# Antibody variants against a MazG-like domain

The target was an NTP pyrophosphohydrolase MazG-like domain-containing protein, possibly a single domain of it. The site comprised a short loop and the helices around it.

Target sequence: MVDLQKQIDTWIKSHGGYWPPLSMLSAVLEELGELSKEINYVEGYKPRKENHLSHSIGEELADTVFALICIANHYQINLQEELRKVLKKYSNRDANRFT

Starting antibody Fv: VH: QVQLVQSGAEVKKPGSSVKVSCKASGGTINNYAINWVRQAPGQGLEWMGGIFPLEDTKNYAQKFQGRVTITADKSTSTAYMELSSLRSEDTAVYYCARYTGPFLGYDKYEVVWGQGTTVTVSS VL: QSVLTQPPSASGTPGQRVTISCSGSSSITGRYIFNWYQQLPGTAPKLLIYDNNKRPSGVPDRFSGSKSGTSASLAISGLQSEDEADYYCAARDKHTTGMVFGGGIKLTVL

Co-folded model of the target and the binder:
Amino acid sequence: MVDLQKQIDTWIKSHGGYWPPLSMLSAVLEELGELSKEINYVEGYKPRKENHLSHSIGEELADTVFALICIANHYQINLQEELRKVLKKYSNRDANRFT
Amino acid sequence: QVQLVQSGAEVKKPGSSVKVSCKASGGTINNYAINWVRQAPGQGLEWMGGIFPLEDTKNYAQKFQGRVTITADKSTSTAYMELSSLRSEDTAVYYCARYTGPFLGYDKYEVVWGQGTTVTVSS
Amino acid sequence: QSVLTQPPSASGTPGQRVTISCSGSSSITGRYIFNWYQQLPGTAPKLLIYDNNKRPSGVPDRFSGSKSGTSASLAISGLQSEDEADYYCAARDKHTTGMVFGGGIKLTVL
């Protein structure tokens, strides 16, 4: 995760830099919409249009994670560390009471 | 009906700097993206960088990093682009353009261009 | 090689449909977003198409854009003499502000 955050930061800076925070949030929402559309196609709830470009769930997931990493980099947040805190938090709840 | 009015043509010597202004008339730049694009004689368009004045966020093309400075004065709705260490290859028409950014809550995407500023670099 | 490649010129006759292409190099990903600009001689560029296929207000519906993988196309139906201009594609990754322009294509209306 940390190495990937650094690679993305280097790439963004060589391609014109980050958008402002609210614009990056808008990009995340767009990627989530694309992911939702691809899941609907794969699960058979919507037929693909004939001129629709082929996508994969993996590609849409990667685009979504990329967009989230841009926000984390802007706020100088170590996502790996934050995810470890979340895992610890949920493990403590489950050890006490949850199924 | 917003218009972007740029400063007049300039003739510069190699190694000097130029600062081009871009003033909004009949509107504002404060809540928009302002991009700078240049076009050398007989050549295509080249993005140089931009600014988001409301957030004071500045972005530069890698080619111009270290030579270009983009600023804005929100009180006058004027953006500026300064290019230093000028070379003959910097001879071009320099455009500012006001872009609607990809923000939550914007309904329309629009681009308004300035009239262009000719910069000639010659000895 | 340039990141975006356009043929140097194209031509058509009034009333014809013309398609102008823009090919991305291997550095263009599927998440890139394409704009198209029209530039009449001696004037500033004008936005014609944004976000691959959307038209701004005041652009006639005879102009249409499309994207296929890392490439984009501009179609002009009902060609008119006033359509004689230079046309530029531009692309950016939707996560970054940087924009790259194609070399431009001169459209001649015969």
């Amino acid at each position: 995760m940390v190495d990937l955050q650094k690679q993305i930061d280097t790439w963004i800076k060589s391609h014109g830099g980050y958008w402002p925070p609210l614009s990056m949030l808008s990009a995340v929402l767009e990627e989530l919409g694309e992911l939702s559309k691809e899941i609907n196609y794969v699960e058979g709830y919507k037929p693909r249009k004939e001129n629709h470009l082929s996508h994969s769930i993996g590609e849409e997931l990667a685009d979504t994670v990329f967009a989230l990493i841009c926000i984390a980099n802007h706020y100088q947040i170590n996502l790996q560390e934050e995810l470890r805190k979340v895992l610890k938090k949920y493990s403590n709840r489950d050890a006490n009471r949850f199924t | 009906q917003v218009q972007l009015v740029q400063s007049g043509a300039e003739v510069k010597k190699p190694g000097s700097s130029v600062k081009v202004s871009c003033k909004a008339s009949g509107g504002t730049i404060n809540n928009y993206a302002i991009n700078w694009v240049r076009q050398a004689p007989g050549q295509g368009l080249e993005w140089m960088g931009g600014i988001f004045p409301l957030e004071d966020t500045k972005n530069y093309a890698q080619k111009f990093q270290g030579r270009v400075t983009i600023t804005a004065d929100k009180s006058t709705s004027t953006a500026y682009m300064e290019l230093s260490s000028l070379r003959s290859e910097d001879t071009a028409v320099y455009y500012c353009a006001r872009y609607t950014g990809p923000f939550l809550g914007y309904d329309k995407y629009e681009v308004v261009w300035g009239q262009g500023t000719t910069v000639t670099v010659s000895s | 090689q340039s990141v975006l490649t356009q043929p140097p010129s194209a031509s058509g006759t009034p009333g014809q449909r013309v398609t102008i292409s823009c090919s991305g190099s291997s550095s263009i990903t599927g998440r890139y977003i394409f704009n198209w600009y029209q530039q009449l001689p001696g004037t500033a560029p004008k936005l014609l198409i944004y976000d691959n296929n959307k038209r701004p207000s005041g652009v006639p519906d005879r102009f249409s854009g499309s994207k296929s993988g890392t490439s984009a196309s501009l179609a002009i139906s009902g060609l008119q003499s006033e359509d004689e201009a230079d046309y530029y594609c531009a692309a950016r990754d939707k996560h970054t502000t940087g924009m790259v322009f194609g070399g431009g294509i001169k459209l001649t209306v015969l």

All structures and binding effects here were predicted by computation, not measured. Binder residues carry HC (heavy chain) or LC (light chain), and unprefixed residues belong to the target. Numbering is sequential along each chain.

## 1. HC F103D

HC F103D raised predicted affinity over the start and became the current lead. The starting antibody could not be placed reliably, whereas HC Asp103 hydrogen-bonded to Ser26 through its backbone. Since that bond needed no carboxylate, removing the bulky ring may have mattered more than adding charge.

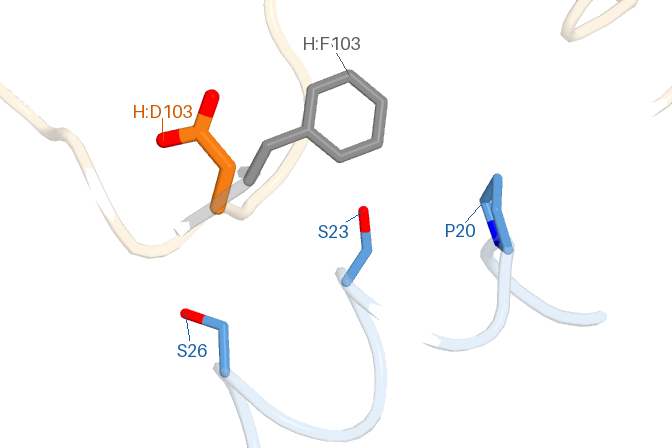
HC F103D, with the old side chain gray, the new one orange, and target Pro20, Ser23 and Ser26 blue. Dashes in these pictures mark polar contacts in a single prediction; the text goes by what most predictions agree on, which may be fewer bonds.

## 2. HC F52K and LC T96V

Together, HC F52K and LC T96V made the antibody far less likely to bind, by the model. HC Phe52 had rested against Trp19 and Pro20, while LC Thr96 had touched Trp11, Ile12 and His15 and hydrogen-bonded to the His15 backbone. The variant had no dependable pose, so neither edit could be blamed alone. Both were dropped.

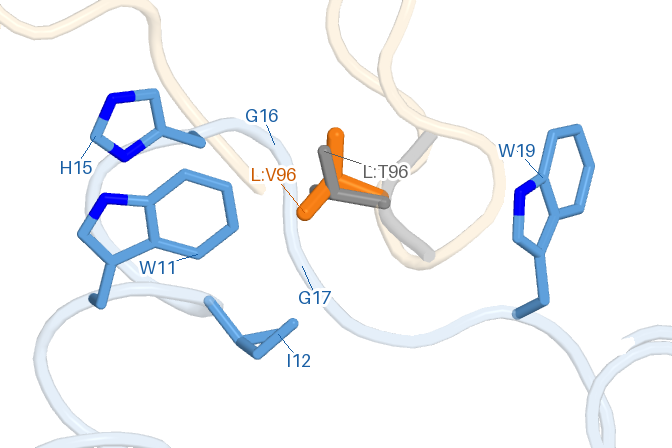
LC T96V beside target Trp11, Ile12, His15 and Trp19.

## 3. LC H95I

Predicted affinity fell sharply with LC H95I, which was discarded. LC His95 had hydrogen-bonded to Glu31 and packed against Glu31, Phe66 and Ala67. The variant could not be positioned with confidence, perhaps because isoleucine offered neither a flat ring nor a polar group.

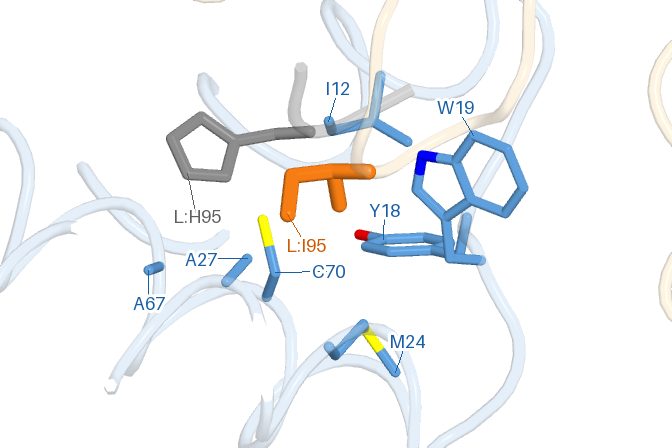
LC H95I laid onto the earlier design's pose, near target Trp19, Ala27, Ala67 and Cys70.

## 4. LC T96I

LC T96I was predicted to impair binding and was not kept. Isoleucine still touched Trp11, Ile12 and His15, but lacked threonine's hydrogen bond to the His15 backbone. LC Gly98 also lost its backbone bond with His15, suggesting that the extra bulk displaced the binder's loop.

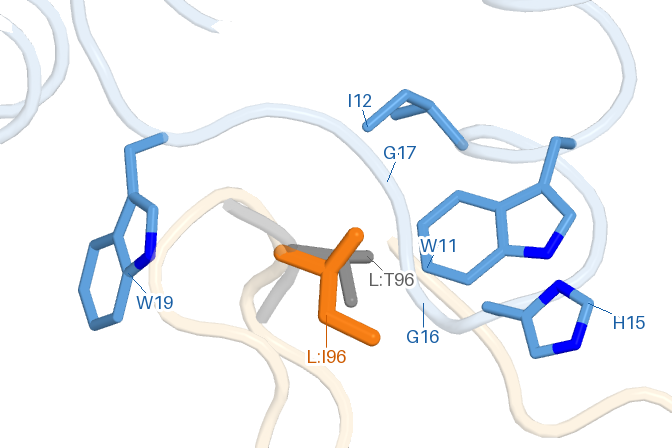
LC T96I among target Trp11, Ile12, His15 and Trp19.

## 5. HC G101I

HC G101I was predicted to stabilize the complex and joined the current lead. In CDR-H3, glycine had only grazed Trp19, whereas isoleucine packed against Pro20. HC Asp103 also reached Leu22, and HC Leu104 reached Leu29. The added packing apparently outweighed a lost hydrogen bond between HC Asn59 and the Tyr18 backbone.

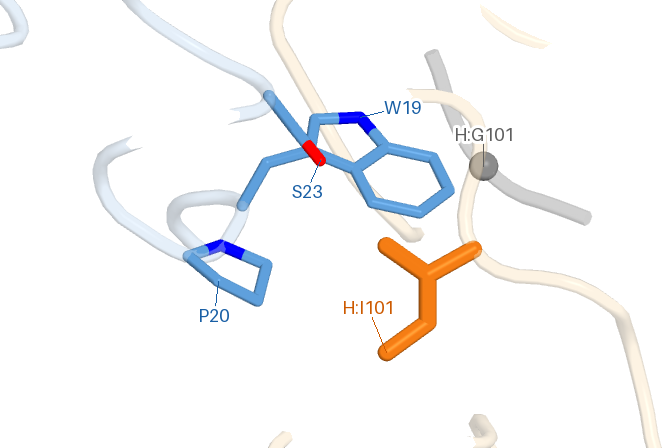
HC G101I beside target Trp19, Pro20 and Ser23.

## 6. HC N59D

HC N59D left predicted affinity about the same, so asparagine stayed. Both side chains lay against Gly16 and Gly17, while a hydrogen bond from LC Thr97 shifted from the Gly16 backbone to that of Gly17. This CDR-H2 position seemed to tolerate a negative charge.

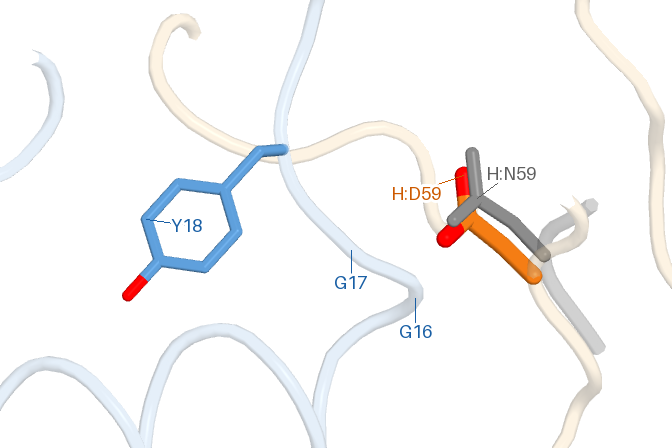
HC N59D near target Gly16, Gly17 and Tyr18.

## 7. LC T96A

Predicted affinity rose with LC T96A, and the edit was carried forward. Alanine gave up contact with Trp11 and Ile12 and the hydroxyl bond to His15, but kept its His15 packing and backbone bond to Trp19. LC Thr97 gained a hydrogen bond to the Gly17 backbone. A smaller side chain may have let CDR-L3 settle better against the target loop.

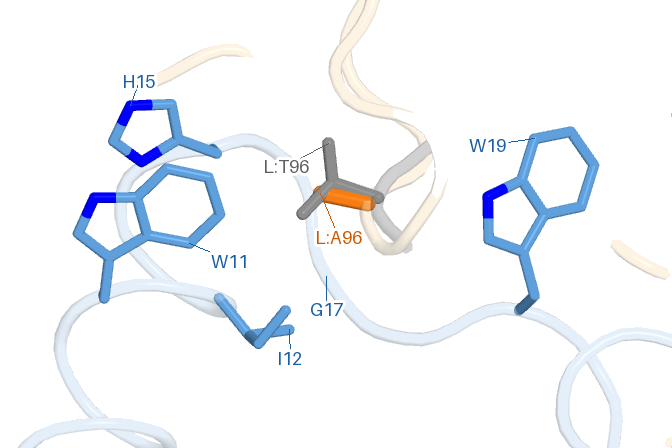
LC T96A with target Trp11, Ile12, His15, Gly17 and Trp19.

## 8. LC R31P

LC R31P was expected to reduce affinity greatly and was rejected. The CDR-L1 arginine had leaned on Phe66, while proline made no lasting target contact and may also have distorted its loop. A new bond from HC Asn59 to the Gly16 backbone did not compensate.

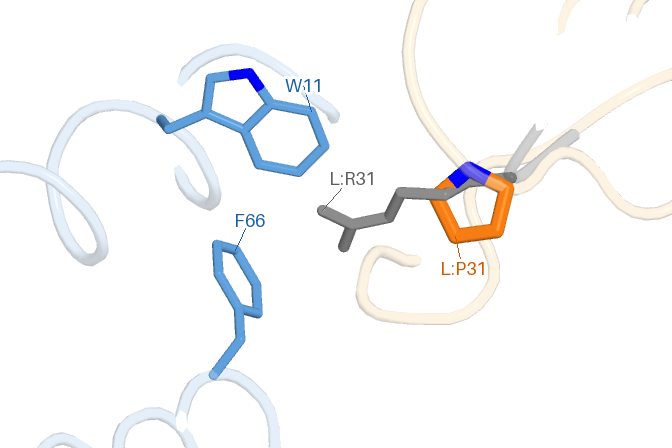
LC R31P near target Trp11 and Phe66.

## 9. LC A96S

With LC A96S, the antibody was about as likely to bind, by the model, and alanine remained. Serine preserved alanine's contacts and added a hydrogen bond to the His15 backbone, while HC Asn59 gained one to Gly16. Small size appeared to matter more here than a hydroxyl.

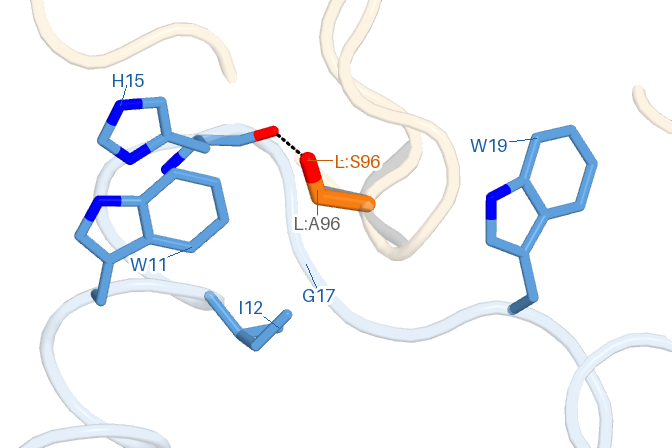
LC A96S beside target His15, Gly17 and Trp19.

## 10. LC A96I

LC A96I was predicted to destabilize the complex severely and was dropped. Isoleucine added contact with Trp11 and Ile12, but again the backbone bond between LC Gly98 and His15 disappeared. Hydrophobic contact from this position probably came at the expense of the loop's fit.

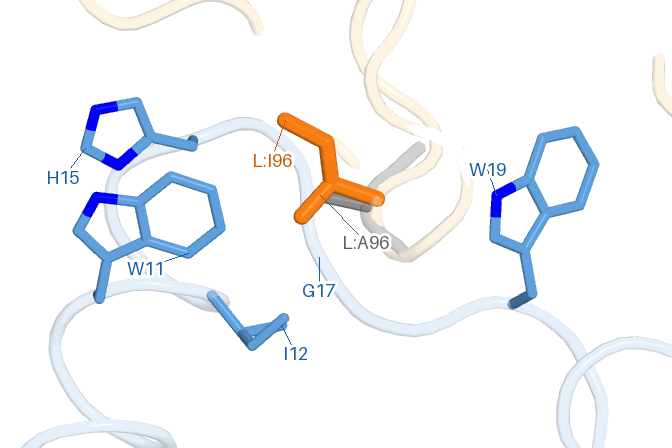
LC A96I among target Trp11, Ile12, His15 and Trp19.

## 11. HC D103N

Predicted binding hardly changed with HC D103N, and the current lead kept aspartate. Both residues packed against Leu22, which suggested that the charge contributed little.

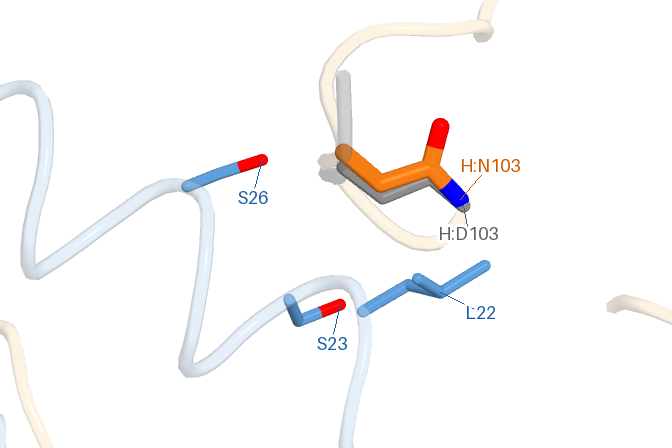
HC D103N near target Leu22, Ser23 and Ser26.

## 12. HC F52N

HC F52N caused a steep fall in predicted affinity, so phenylalanine stayed. Asparagine still met Pro20 but no longer reached Trp19. A small polar amide was presumably a poor substitute for the CDR-H2 ring that had covered both nonpolar residues.

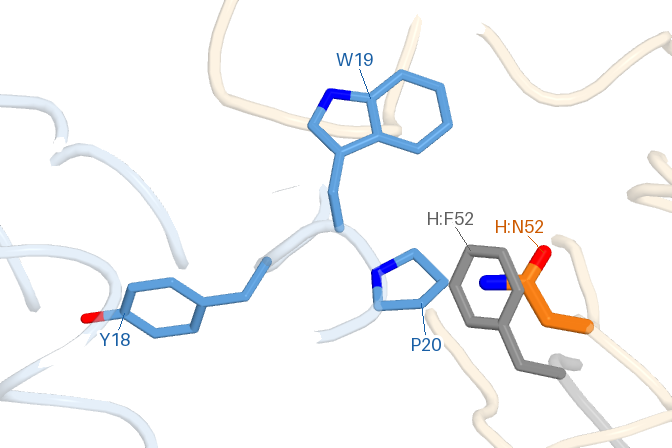
HC F52N beside target Tyr18, Trp19 and Pro20.

## 13. LC H95Y

LC H95Y was expected to reduce affinity and was set aside. Tyrosine maintained the hydrogen bond to Glu31 and contact with Phe66 and Ala67, adding packing against Ala27 and Glu31. HC Asn59 also gained contacts with Gly17 and Tyr18. These gains did not explain the result, though the larger ring may have fitted less comfortably.

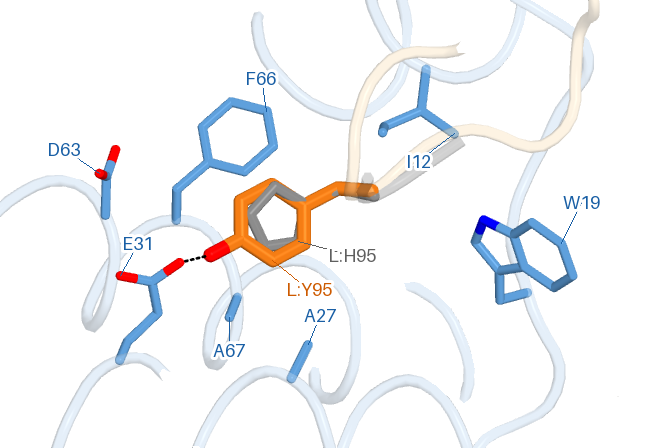
LC H95Y among target Ala27, Glu31, Phe66 and Ala67.

## 14. LC H95Y and LC A96T

Combining LC H95Y with LC A96T was predicted to impair binding, and neither was kept. Tyrosine repeated its contacts, and threonine regained Trp11, Ile12 and the bond to His15, but LC Thr97 lost its side-chain bond to Gly17. Each residue had already been disfavored separately, and pairing them brought no rescue.

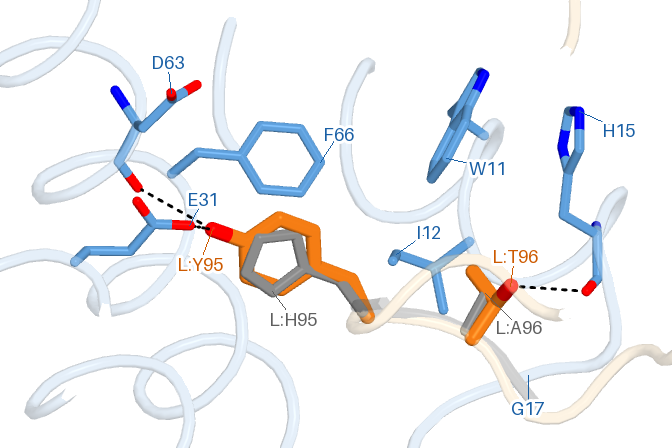
LC H95Y and LC A96T with target Trp11, His15, Glu31 and Phe66.

## 15. HC L104I

HC L104I made little difference to predicted affinity, and leucine was retained. Either isomer lay against Leu25, Ser26 and Leu29, so this largely nonpolar helix face seemed indifferent to where the side chain branched.

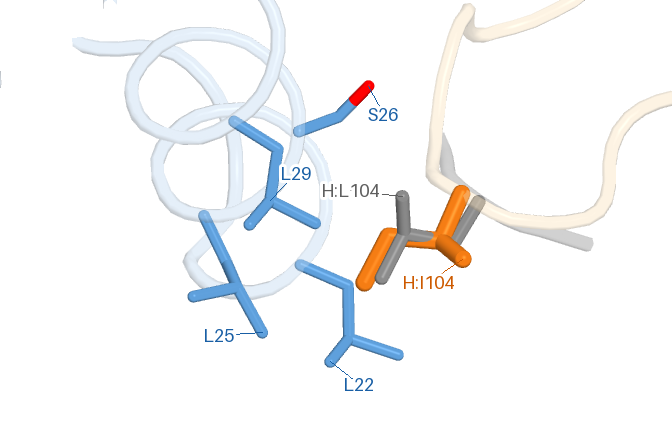
HC L104I beside target Leu22, Leu25, Ser26 and Leu29.

## 16. LC T97M

LC T97M made binding less likely, by the model, and was not adopted. Methionine preserved the Trp19 packing and the main-chain bond with Gly17, but lost the hydroxyl's bonds to the Gly16 and Gly17 backbones. That loss probably outweighed new contacts from HC Asn59 to Gly17 and Tyr18.

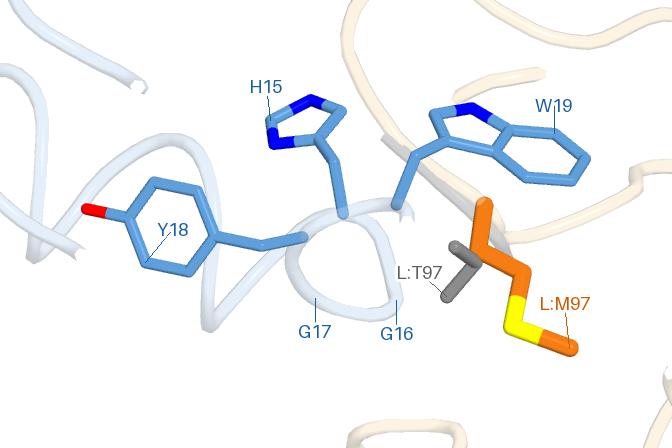
LC T97M along target Gly16, Gly17, Tyr18 and Trp19.

## 17. HC D103G and LC Y32L

Predicted affinity held roughly steady with HC D103G and LC Y32L, leaving the current lead unchanged. Glycine lost Leu22 and only brushed Ser26, while HC Leu104 traded Leu29 for Leu22. Neither LC Tyr32 nor LC Leu32 touched the target consistently. Both original side chains looked dispensable, although opposing effects could have cancelled.

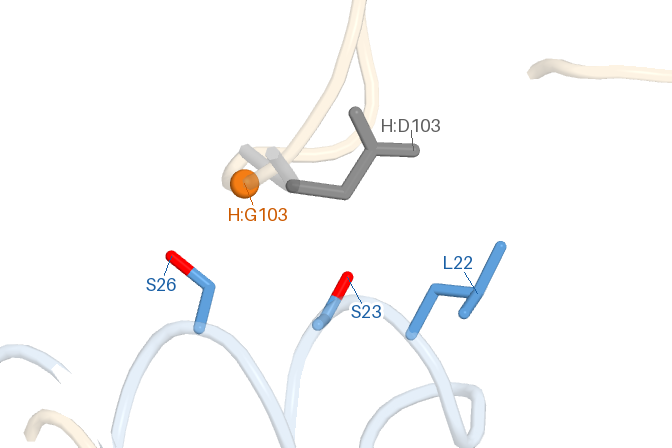
HC D103G near target Leu22, Ser23 and Ser26.

## 18. LC R92N and LC D93F

The pair LC R92N and LC D93F was expected to enhance affinity, and both were kept. LC Asn92 lost most of arginine's contact with Trp19. LC Phe93 covered Trp11, Ile12 and Phe66, where aspartate had reached only Trp11. LC Arg31 gained a salt bridge with Glu60 and contact with Asp63, and HC Asn59 bonded to the Gly16 backbone. An aromatic ring plausibly suited the hydrophobic patch, but neither edit was tested alone.

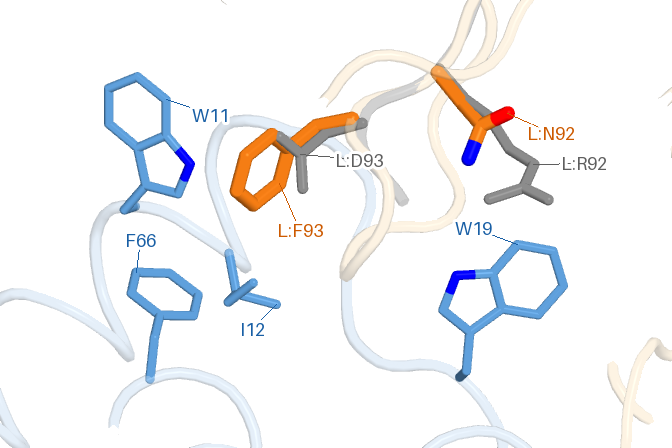
LC R92N and LC D93F with target Trp11, Ile12, Trp19 and Phe66.

## The overall best design

The best design carried HC G101I, HC F103D, LC R92N, LC D93F and LC T96A. By the model, it was far more likely to bind than the start, and its interface was confidently placed.

Final sequences: VH: QVQLVQSGAEVKKPGSSVKVSCKASGGTINNYAINWVRQAPGQGLEWMGGIFPLEDTKNYAQKFQGRVTITADKSTSTAYMELSSLRSEDTAVYYCARYTIPDLGYDKYEVVWGQGTTVTVSS VL: QSVLTQPPSASGTPGQRVTISCSGSSSITGRYIFNWYQQLPGTAPKLLIYDNNKRPSGVPDRFSGSKSGTSASLAISGLQSEDEADYYCAANFKHATGMVFGGGIKLTVL

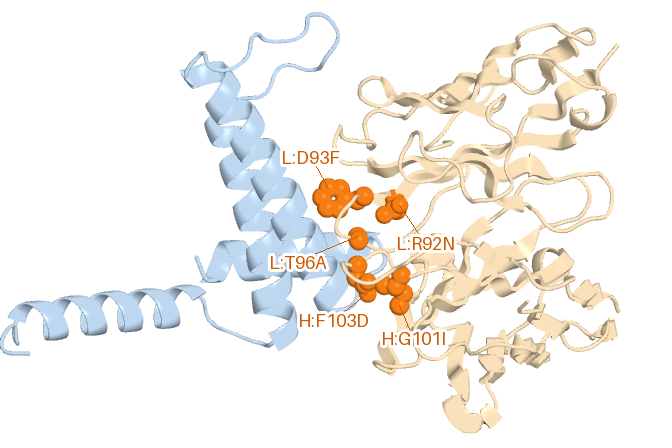
The whole final complex, with the target pale blue, the binder pale orange, and side chains that differ from the start as orange spheres.

## What the predictions favored

The modelled interface centered on the target stretch from His15 to Pro20. The predictions favored covering its rings with an aromatic HC Phe52 and an aliphatic HC Ile101, and hydrogen-bonding its backbone through LC Thr97 and LC Gly98. Next to these, LC position 96 did best with a small residue, alanine or serine.

On the helices, the favored arrangement put LC His95 against Glu31, Phe66 and Ala67, and LC Arg31 in salt bridges with Glu31, Glu60 and Asp63. LC Phe93, tested only alongside LC Asn92, covered Trp11, Ile12 and Phe66. Leucine or isoleucine served at HC position 104, and aspartate or asparagine at HC positions 59 and 103.

The predictions argued against phenylalanine at HC position 103, a polar replacement for HC Phe52, and proline at LC position 31. In CDR-L3 they disfavored isoleucine or tyrosine at position 95, branched side chains at 96, and methionine in place of threonine at 97, even where the substitution added contacts.